# Nanobody variants against a DUF2513 domain-containing protein

The target is a DUF2513 domain-containing protein from Coriobacteriales.

Target sequence: MKRDLDLVRCILISVEKSDGPIGDAMLAKCCEDISRLAFHVELMQAHGLLTASVKRDACGDPLSLEVGGLTWEGYDYLDAIRSPQVWNRAKDAISRAVGDTSLSIVKQTCTTVATGLIMSNLGL

Starting nanobody sequence: QVQLVESGGGLVQPGGSLRLSCAASGRGFSRSFINWVRQPPGKGLEWVSGIDGPTDEIVYADSVEGRFTIIRDNDKKMVYLQMTSLKTEDTAVYYCAKDDPFGSSDVSGFPSEGQGTQVTVSS

The two are predicted to dock like this:
Amino acid sequence: MKRDLDLVRCILISVEKSDGPIGDAMLAKCCEDISRLAFHVELMQAHGLLTASVKRDACGDPLSLEVGGLTWEGYDYLDAIRSPQVWNRAKDAISRAVGDTSLSIVKQTCTTVATGLIMSNLGL
Amino acid sequence: QVQLVESGGGLVQPGGSLRLSCAASGRGFSRSFINWVRQPPGKGLEWVSGIDGPTDEIVYADSVEGRFTIIRDNDKKMVYLQMTSLKTEDTAVYYCAKDDPFGSSDVSGFPSEGQGTQVTVSS
């Protein structure tokens, strides 16, 4: 299963908007497929972006999940990618240059795009 | 990936109204940024409006703000452009596009899976 960075961003935004733990029913807006959702949530937890638990059946298939909240690292990452203008410009620049994406390259690219937008707004 | 098809164009008088539709298929619509862009006769692509799925942020070009309204319906996988107070300058082929259309502004590289939809405003 390939990582979907748009899904990662949607999960982070949805968790930030919540006043408490958020389950698969609320995250279905981002992704209706609980297998895809669980895959990303577990990777994001392993990467240190959020805390979560996934309940599985005897066959190992996900039944439900709950995200407890973002970590400090999760907030820092979200702050870099939240803006749709920054996000979409960064994704396009990465796609045109390398074709593949990593979280560190995405974060660095978003920071560069955001800096450019700030400089433009200041007339520099 | 999401595929987008435009419809709803037509001939309308100045001051009239028209609603364009962008039908999405495939995966990822609800988490996508969707744009409307247009190409006036003999001119390049011009960005019109966009809407982000996760943040619900909406953006308009200055030339259409106050006259056009972009609407997203995730249940139907549709984005609409409600146009009012139409002017002859609004005459163009209208396209919907995912993500940053200016990053794909090379005409040969523009994601034009749809044929666009013609809007003609004539007095």
């Amino acid at each position: 299963m390939k990582r979907d960075l748009d899904l990662v961003r949607c999960i982070l935004i949805s968790v930030e908007k919540s006043d408490g733990p958020i389950g698969d029913a609320m995250l279905a807006k981002c992704c209706e497929d609980i297998s895809r959702l669980a895959f990303h949530v577990e990777l994001m937890q392993a990467h240190g972006l959020l805390t979560a638990s996934v309940k599985r059946d005897a066959c190992g298939d996900p039944l439900s999940l709950e995200v407890g909240g973002l970590t400090w690292e999760g907030y820092d990452y979200l702050d870099a990618i939240r803006s749709p203008q920054v996000w979409n410009r960064a994704k396009d620049a990465i796609s045109r240059a390398v074709g593949d994406t990593s979280l560190s390259i995405v974060k660095q690219t978003c920071t560069t795009v955001a800096t450019g937008l700030i400089m433009s707004n200041l007339g520099l | 990936q999401v595929q987008l098809v435009e419809s709803g164009g037509g001939l309308v008088q100045p001051g009239g109204s028209l609603r364009l539709s962008c039908a999405a298929s495939g995966r990822g619509f609800s988490r996508s940024f969707i744009n409307w862009v247009r190409q006036p006769p003999g001119k390049g692509l011009e960005w019109v409006s966009g809407i982000d799925g996760p943040t619900d942020e909406i953006v308009y070009a200055d030339s259409v703000e106050g006259r056009f309204t972009i609407i997203r319906d995730n249940d139907k996988k549709m984005v609409y452009l409600q146009m009012t107070s139409l002017k002859t300058e609004d005459t163009a082929v209208y396209y919907c596009a995912k993500d940053d259309p200016f990053g794909s502004s090379d005409v040969s590289g523009f994601p034009s899976e749809g044929q666009g939809t013609q809007v003609t405003v004539s007095s």

All structures and effects on binding described here are computed, and none has been measured.

(1) The first edit, S30F in the nanobody's CDR1 loop, is predicted to improve binding. The serine hydrogen-bonds to the backbone of target K29, whereas the phenylalanine lies against target C10, K29 and C30, all in helices. Covering this cysteine-bearing patch with a nonpolar ring probably outweighs losing both the hydrogen bond and the contact between binder F33 and target N88. This mutant becomes the template, the best design so far, on which new edits are made and judged.

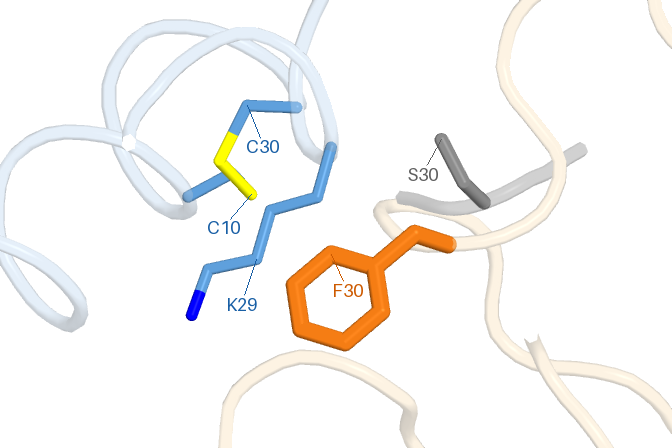
S30F is shown with the old side chain in gray, the new one in orange and target C10, K29 and C30 in blue. Here and below, any dashes link polar atoms that lie close in one sampled model; the text counts only contacts that most of the models share.

(2) With P54N in CDR2, computed binding goes down sharply. The proline rests on target C10 and I13, and its backbone hydrogen-bonds to target K17. The asparagine mutant cannot be placed reliably, so its contacts are unknown, but a polar amide is plausibly a poor substitute for a compact nonpolar ring. The template keeps P54.

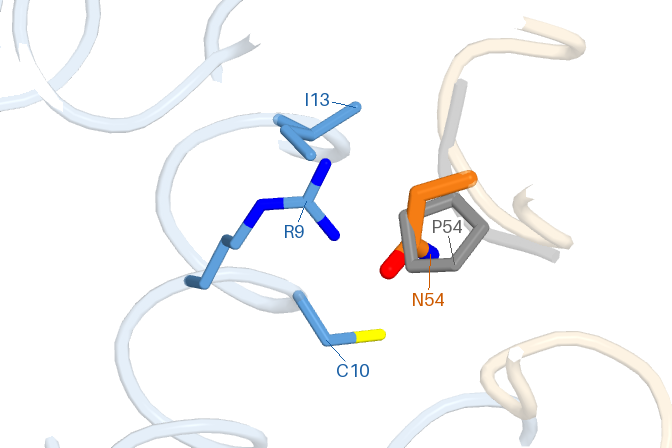
P54N is shown with target R9, C10 and I13.

(3) Combining E57Y in CDR2 with D99T in CDR3 is predicted to diminish binding. The tyrosine touches target P84, as the glutamate does. The threonine removes a negative charge near target D6 but gives up a salt bridge to target K91. Elsewhere, binder D100 and F102 gain contact with the target's Q85 to R89 stretch, while binder T55 leaves target R82. The lost salt bridge is a possible cause, though the edits are not tested apart. Neither is kept.

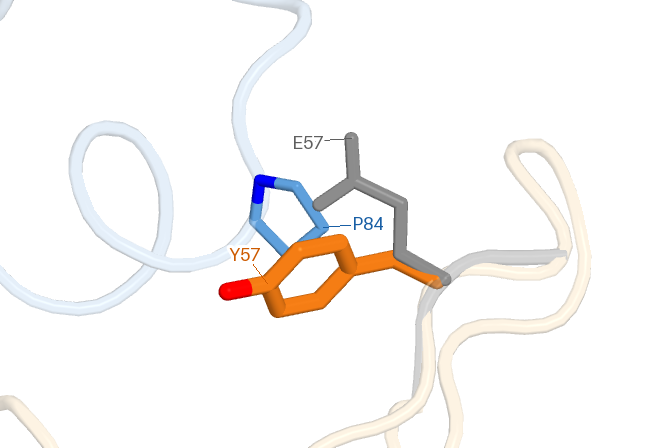
E57Y is shown beside target P84.

(4) G53P, in CDR2, is predicted to impair binding and is dropped. Neither residue makes a lasting contact with the target, so the effect is probably indirect, with proline restricting a backbone that glycine leaves free. Consistent with a shifted fit, binder T55 loses target R82, while binder F33 gains target N88 and binder F102 gains target P84 and Q85.

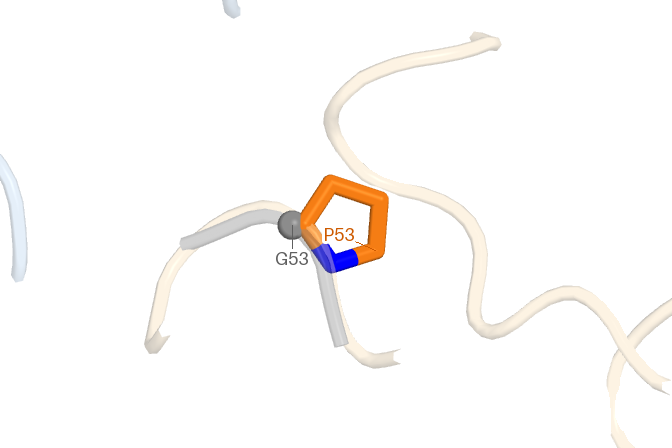
G53P is shown with no target residue near enough to draw.

(5) The CDR3 edit P101G leaves computed binding essentially unchanged. The proline has no steady partner on the target, and the glycine only grazes target N88, which suggests that this side chain contributes little. The template stays as it is.

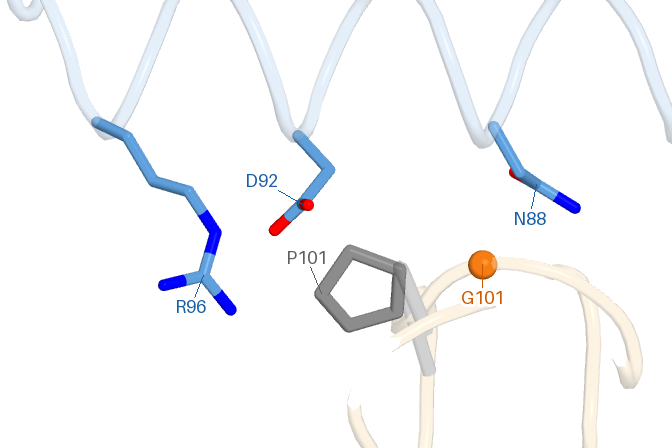
P101G is shown with target N88, D92 and R96.

(6) When R31Y and F33P are made together in CDR1, computed binding goes down. In the template, R31 forms a salt bridge with target D4, lies along target D6, L7 and C10, and hydrogen-bonds to the backbone of target C30, although it sits near the like charge of target R36. Binder F33 leans on target P84. The mutant has no dependable modelled position, so contacts cannot show which edit is responsible. Both are discarded.

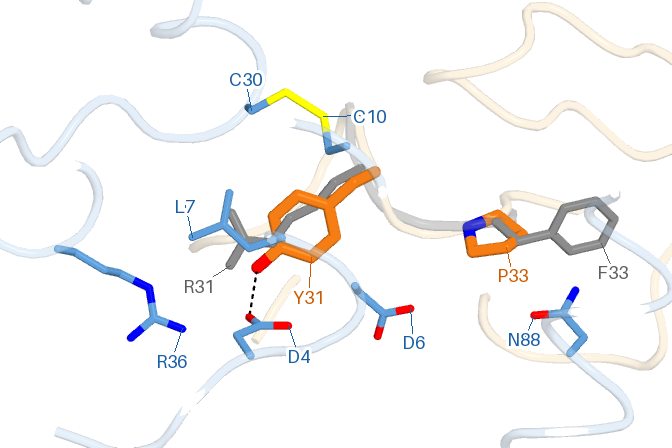
R31Y and F33P are shown with target D4, D6, L7, C10, C30, R36 and N88.

(7) Another pair at the same positions, R31A and F33T, is predicted to boost binding greatly. The alanine retains contact with target D6 and C10, shedding the arginine's salt bridge and hydrogen bond along with its charge near target R36. The threonine trades the ring's contact with target P84 for packing and a hydrogen bond with target N88. Binder K98 also gains a salt bridge to target D6, and binder R27 and F102 settle against target R36 and P84, respectively. Smaller side chains may let the loops seat more closely, but neither edit can be credited alone. This mutant becomes the template.

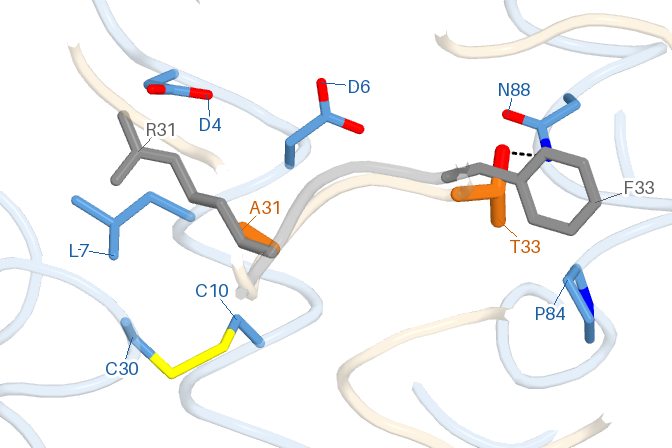
R31A and F33T are shown with target D4, D6, L7, C10, C30, P84 and N88.

(8) F30D is predicted to diminish binding. Where the phenylalanine spans target C10, K29 and C30, the aspartate reaches only K29, and binder D100 now lies near the like charge of target D92. A short, charged side chain seems unable to cover the cysteines as the ring does. F30 is retained.

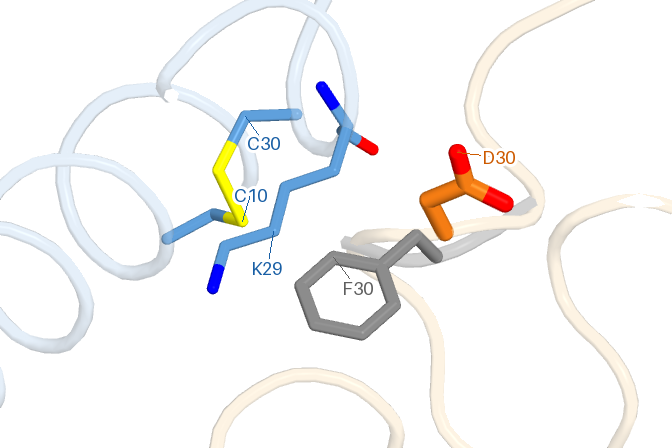
F30D is shown with target C10, K29 and C30.

(9) For the P54Y mutant, computed binding goes down steeply, and the edit is rejected. No trustworthy arrangement emerges to compare with the proline's fit against target C10, I13 and K17. Tyrosine offers ample nonpolar surface, so the position may demand proline's small size or backbone shape.

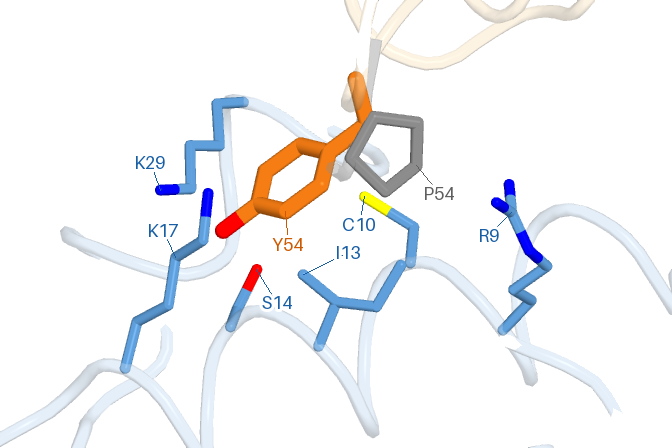
P54Y is shown with target R9, C10, I13, S14, K17 and K29.

(10) A31Y is predicted to impair binding severely. The tyrosine keeps the alanine's contacts with target D6 and C10, adds target L7 and hydrogen-bonds to target D4, yet the salt bridge from binder K98 to target D6 disappears. That bridge is also absent with arginine at position 31, suggesting that bulk here obstructs a more valuable interaction. The template keeps A31.

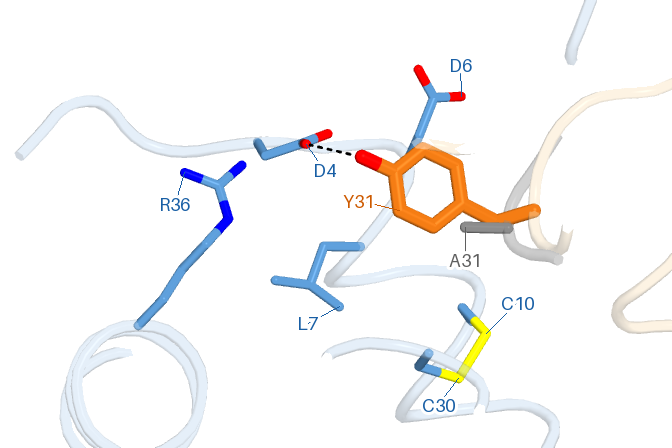
A31Y is shown with target D4, D6, L7, C10, C30 and R36.

(11) With F30S, which restores the starting residue, computed binding goes down. The serine regains its hydrogen bond to the backbone of target K29 but loses the ring's packing against target C10, K29 and C30, and binder D100 again approaches target D92. The preference for phenylalanine thus holds with the altered CDR1 neighbors, and F30 stays.

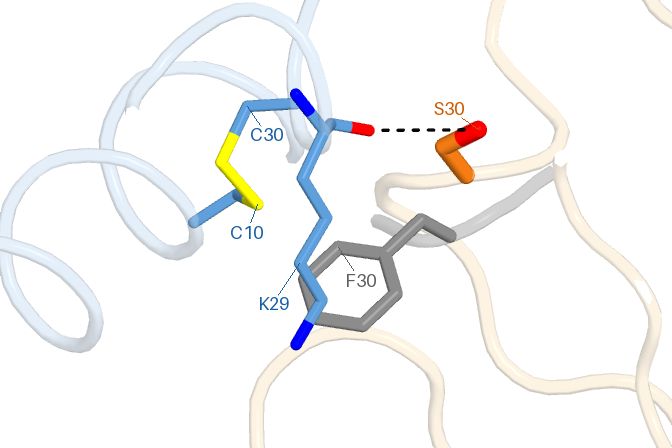
F30S is shown with target C10, K29 and C30.

(12) The CDR2 edit D52Y is predicted to diminish binding markedly and is not carried forward. The aspartate pairs with the positive charge of target R9 and touches target P84. The mutant's placement is too uncertain to describe, but a large, neutral ring cannot form that salt bridge and may also crowd the site.

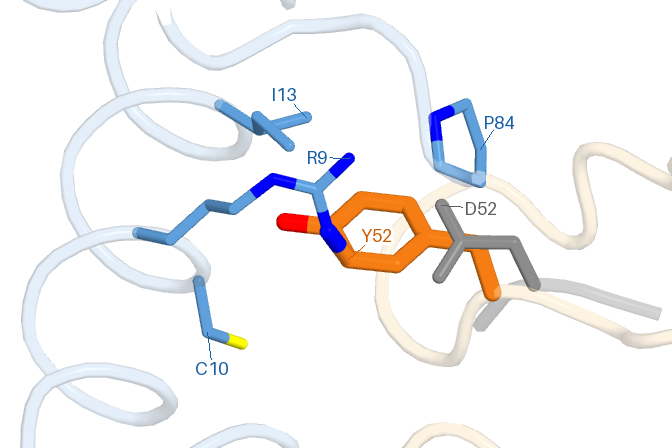
D52Y is shown with target R9, C10, I13 and P84.

(13) P54L sends computed binding far down, again without a reliable model of the complex. Leucine should be chemically compatible with target C10 and I13, where the proline rests, so nonpolar character appears insufficient. Together with the asparagine and tyrosine mutants, this points to proline's compact ring or its constraint on the loop. P54 remains.

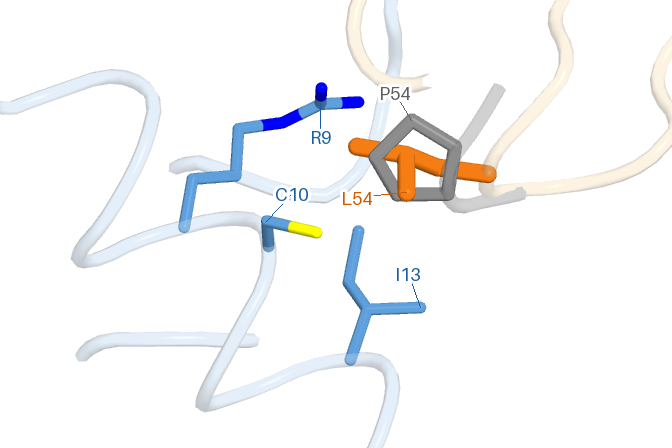
P54L is shown with target R9, C10 and I13.

(14) Pairing R27Q in CDR1 with S104R in CDR3 leaves computed binding about level. The glutamine escapes the like charge of target R36 but stops packing against it, and merely brushes target E32. At position 104, a faint contact with target R89 gives way to a salt bridge with target D92, close to the positive charge of target R96. Gains and losses may cancel within or between the edits. The template is unchanged.

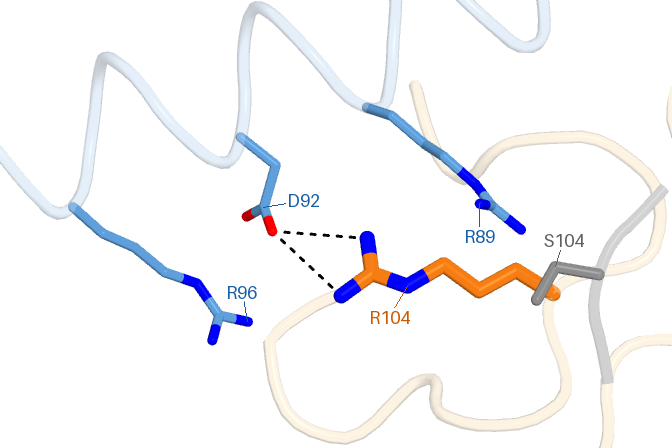
S104R is shown with target R89, D92 and R96.

(15) Together, A31N and D99W are predicted to impair binding heavily. The asparagine meets target D6 and C10, as the alanine does. The tryptophan lies against target N88, removing both the aspartate's repulsion with target D6 and its salt bridge to target K91. Extra size at position 31, the missing bridge or both could be responsible. Neither edit is adopted.

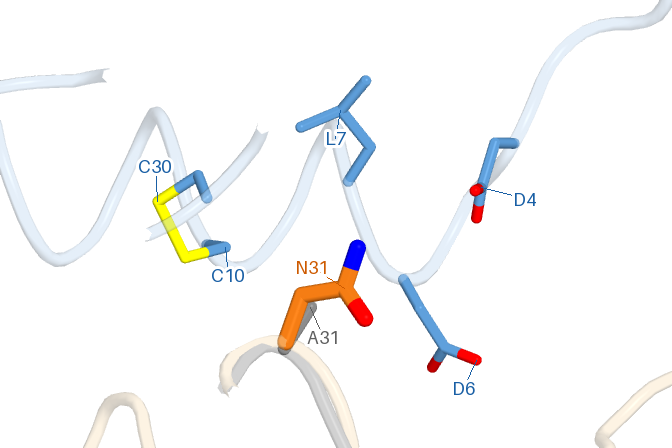
A31N is shown with target D4, D6, L7, C10 and C30.

(16) After K98Y, at the base of CDR3, computed binding goes down. The lysine forms a salt bridge with target D6, whereas the tyrosine finds no stable partner, and binder R27 no longer packs against target R36. The bridge appears to be worth more than relief from the nearby like charge of target K91. K98 is kept.

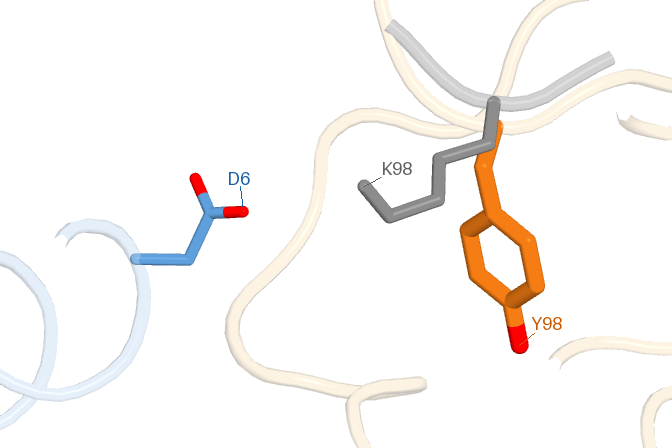
K98Y is shown beside target D6.

(17) D100G, also in CDR3, is predicted to boost binding. The aspartate scarcely reaches target N88, while the glycine hydrogen-bonds to it through the backbone. Added flexibility may let the main chain turn toward N88, and removing an acid that approaches target D92 in some mutants may also help. This mutant becomes the template.

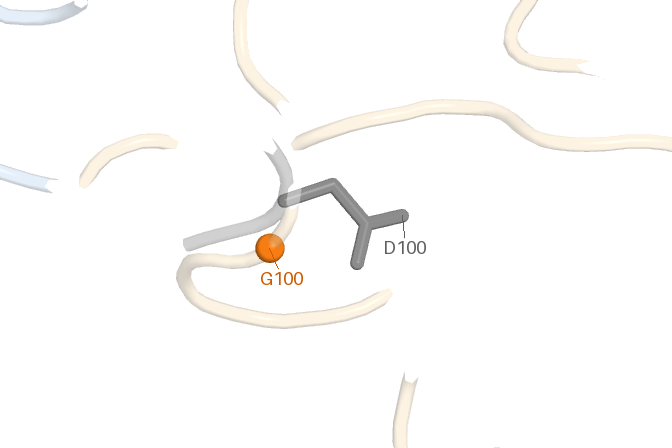
D100G is shown in close-up, with no target residue drawn.

(18) T55D, in CDR2, is predicted to diminish binding. The threonine sits against target R82, and the aspartate keeps that contact and adds target P84, without forming a salt bridge. These contacts do not explain the decline. The edit is dropped.

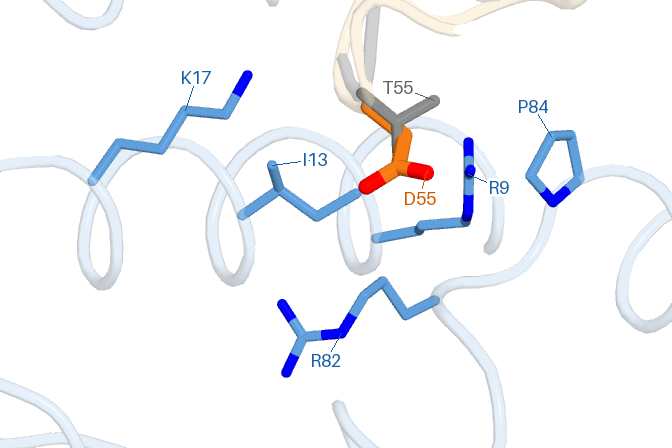
T55D is shown with target R9, I13, K17, R82 and P84.

The best design overall is mutant 17, which carries S30F, R31A, F33T and D100G. It is predicted to bind far better than the starting nanobody, and its interface is modelled with confidence.

Final nanobody sequence: QVQLVESGGGLVQPGGSLRLSCAASGRGFFASTINWVRQPPGKGLEWVSGIDGPTDEIVYADSVEGRFTIIRDNDKKMVYLQMTSLKTEDTAVYYCAKDGPFGSSDVSGFPSEGQGTQVTVSS

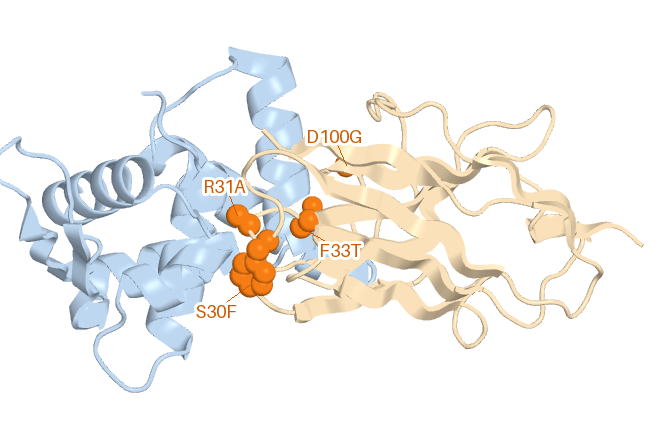
The final complex is shown with the target in pale blue, the binder in pale orange and the side chains that differ from the start as orange spheres.

Against this largely helical site, the predictions favor an aromatic ring at binder position 30, covering target C10, K29 and C30, next to a small alanine at 31. Threonine at 33, tested only alongside that alanine, and the backbone of a glycine at 100 supply hydrogen bonds to target N88. In CDR2, the predictions favor glycine at 53, threonine at 55 and especially proline at 54, against target C10 and I13. Salt bridges link binder D52, D56, K98 and D99 to target R9, K17, D6 and K91, respectively. Single edits support keeping D52 and K98, whereas D99 is changed only in pairs and D56 is untested.

The predictions disfavor short polar residues at 30, bulk at 31, an acid at 55, tyrosine in place of the charges at 52 and 98, and every tested replacement of P54. Added contact alone is a poor guide, since the favored side chains fit their own patch of the target while leaving neighboring salt bridges intact.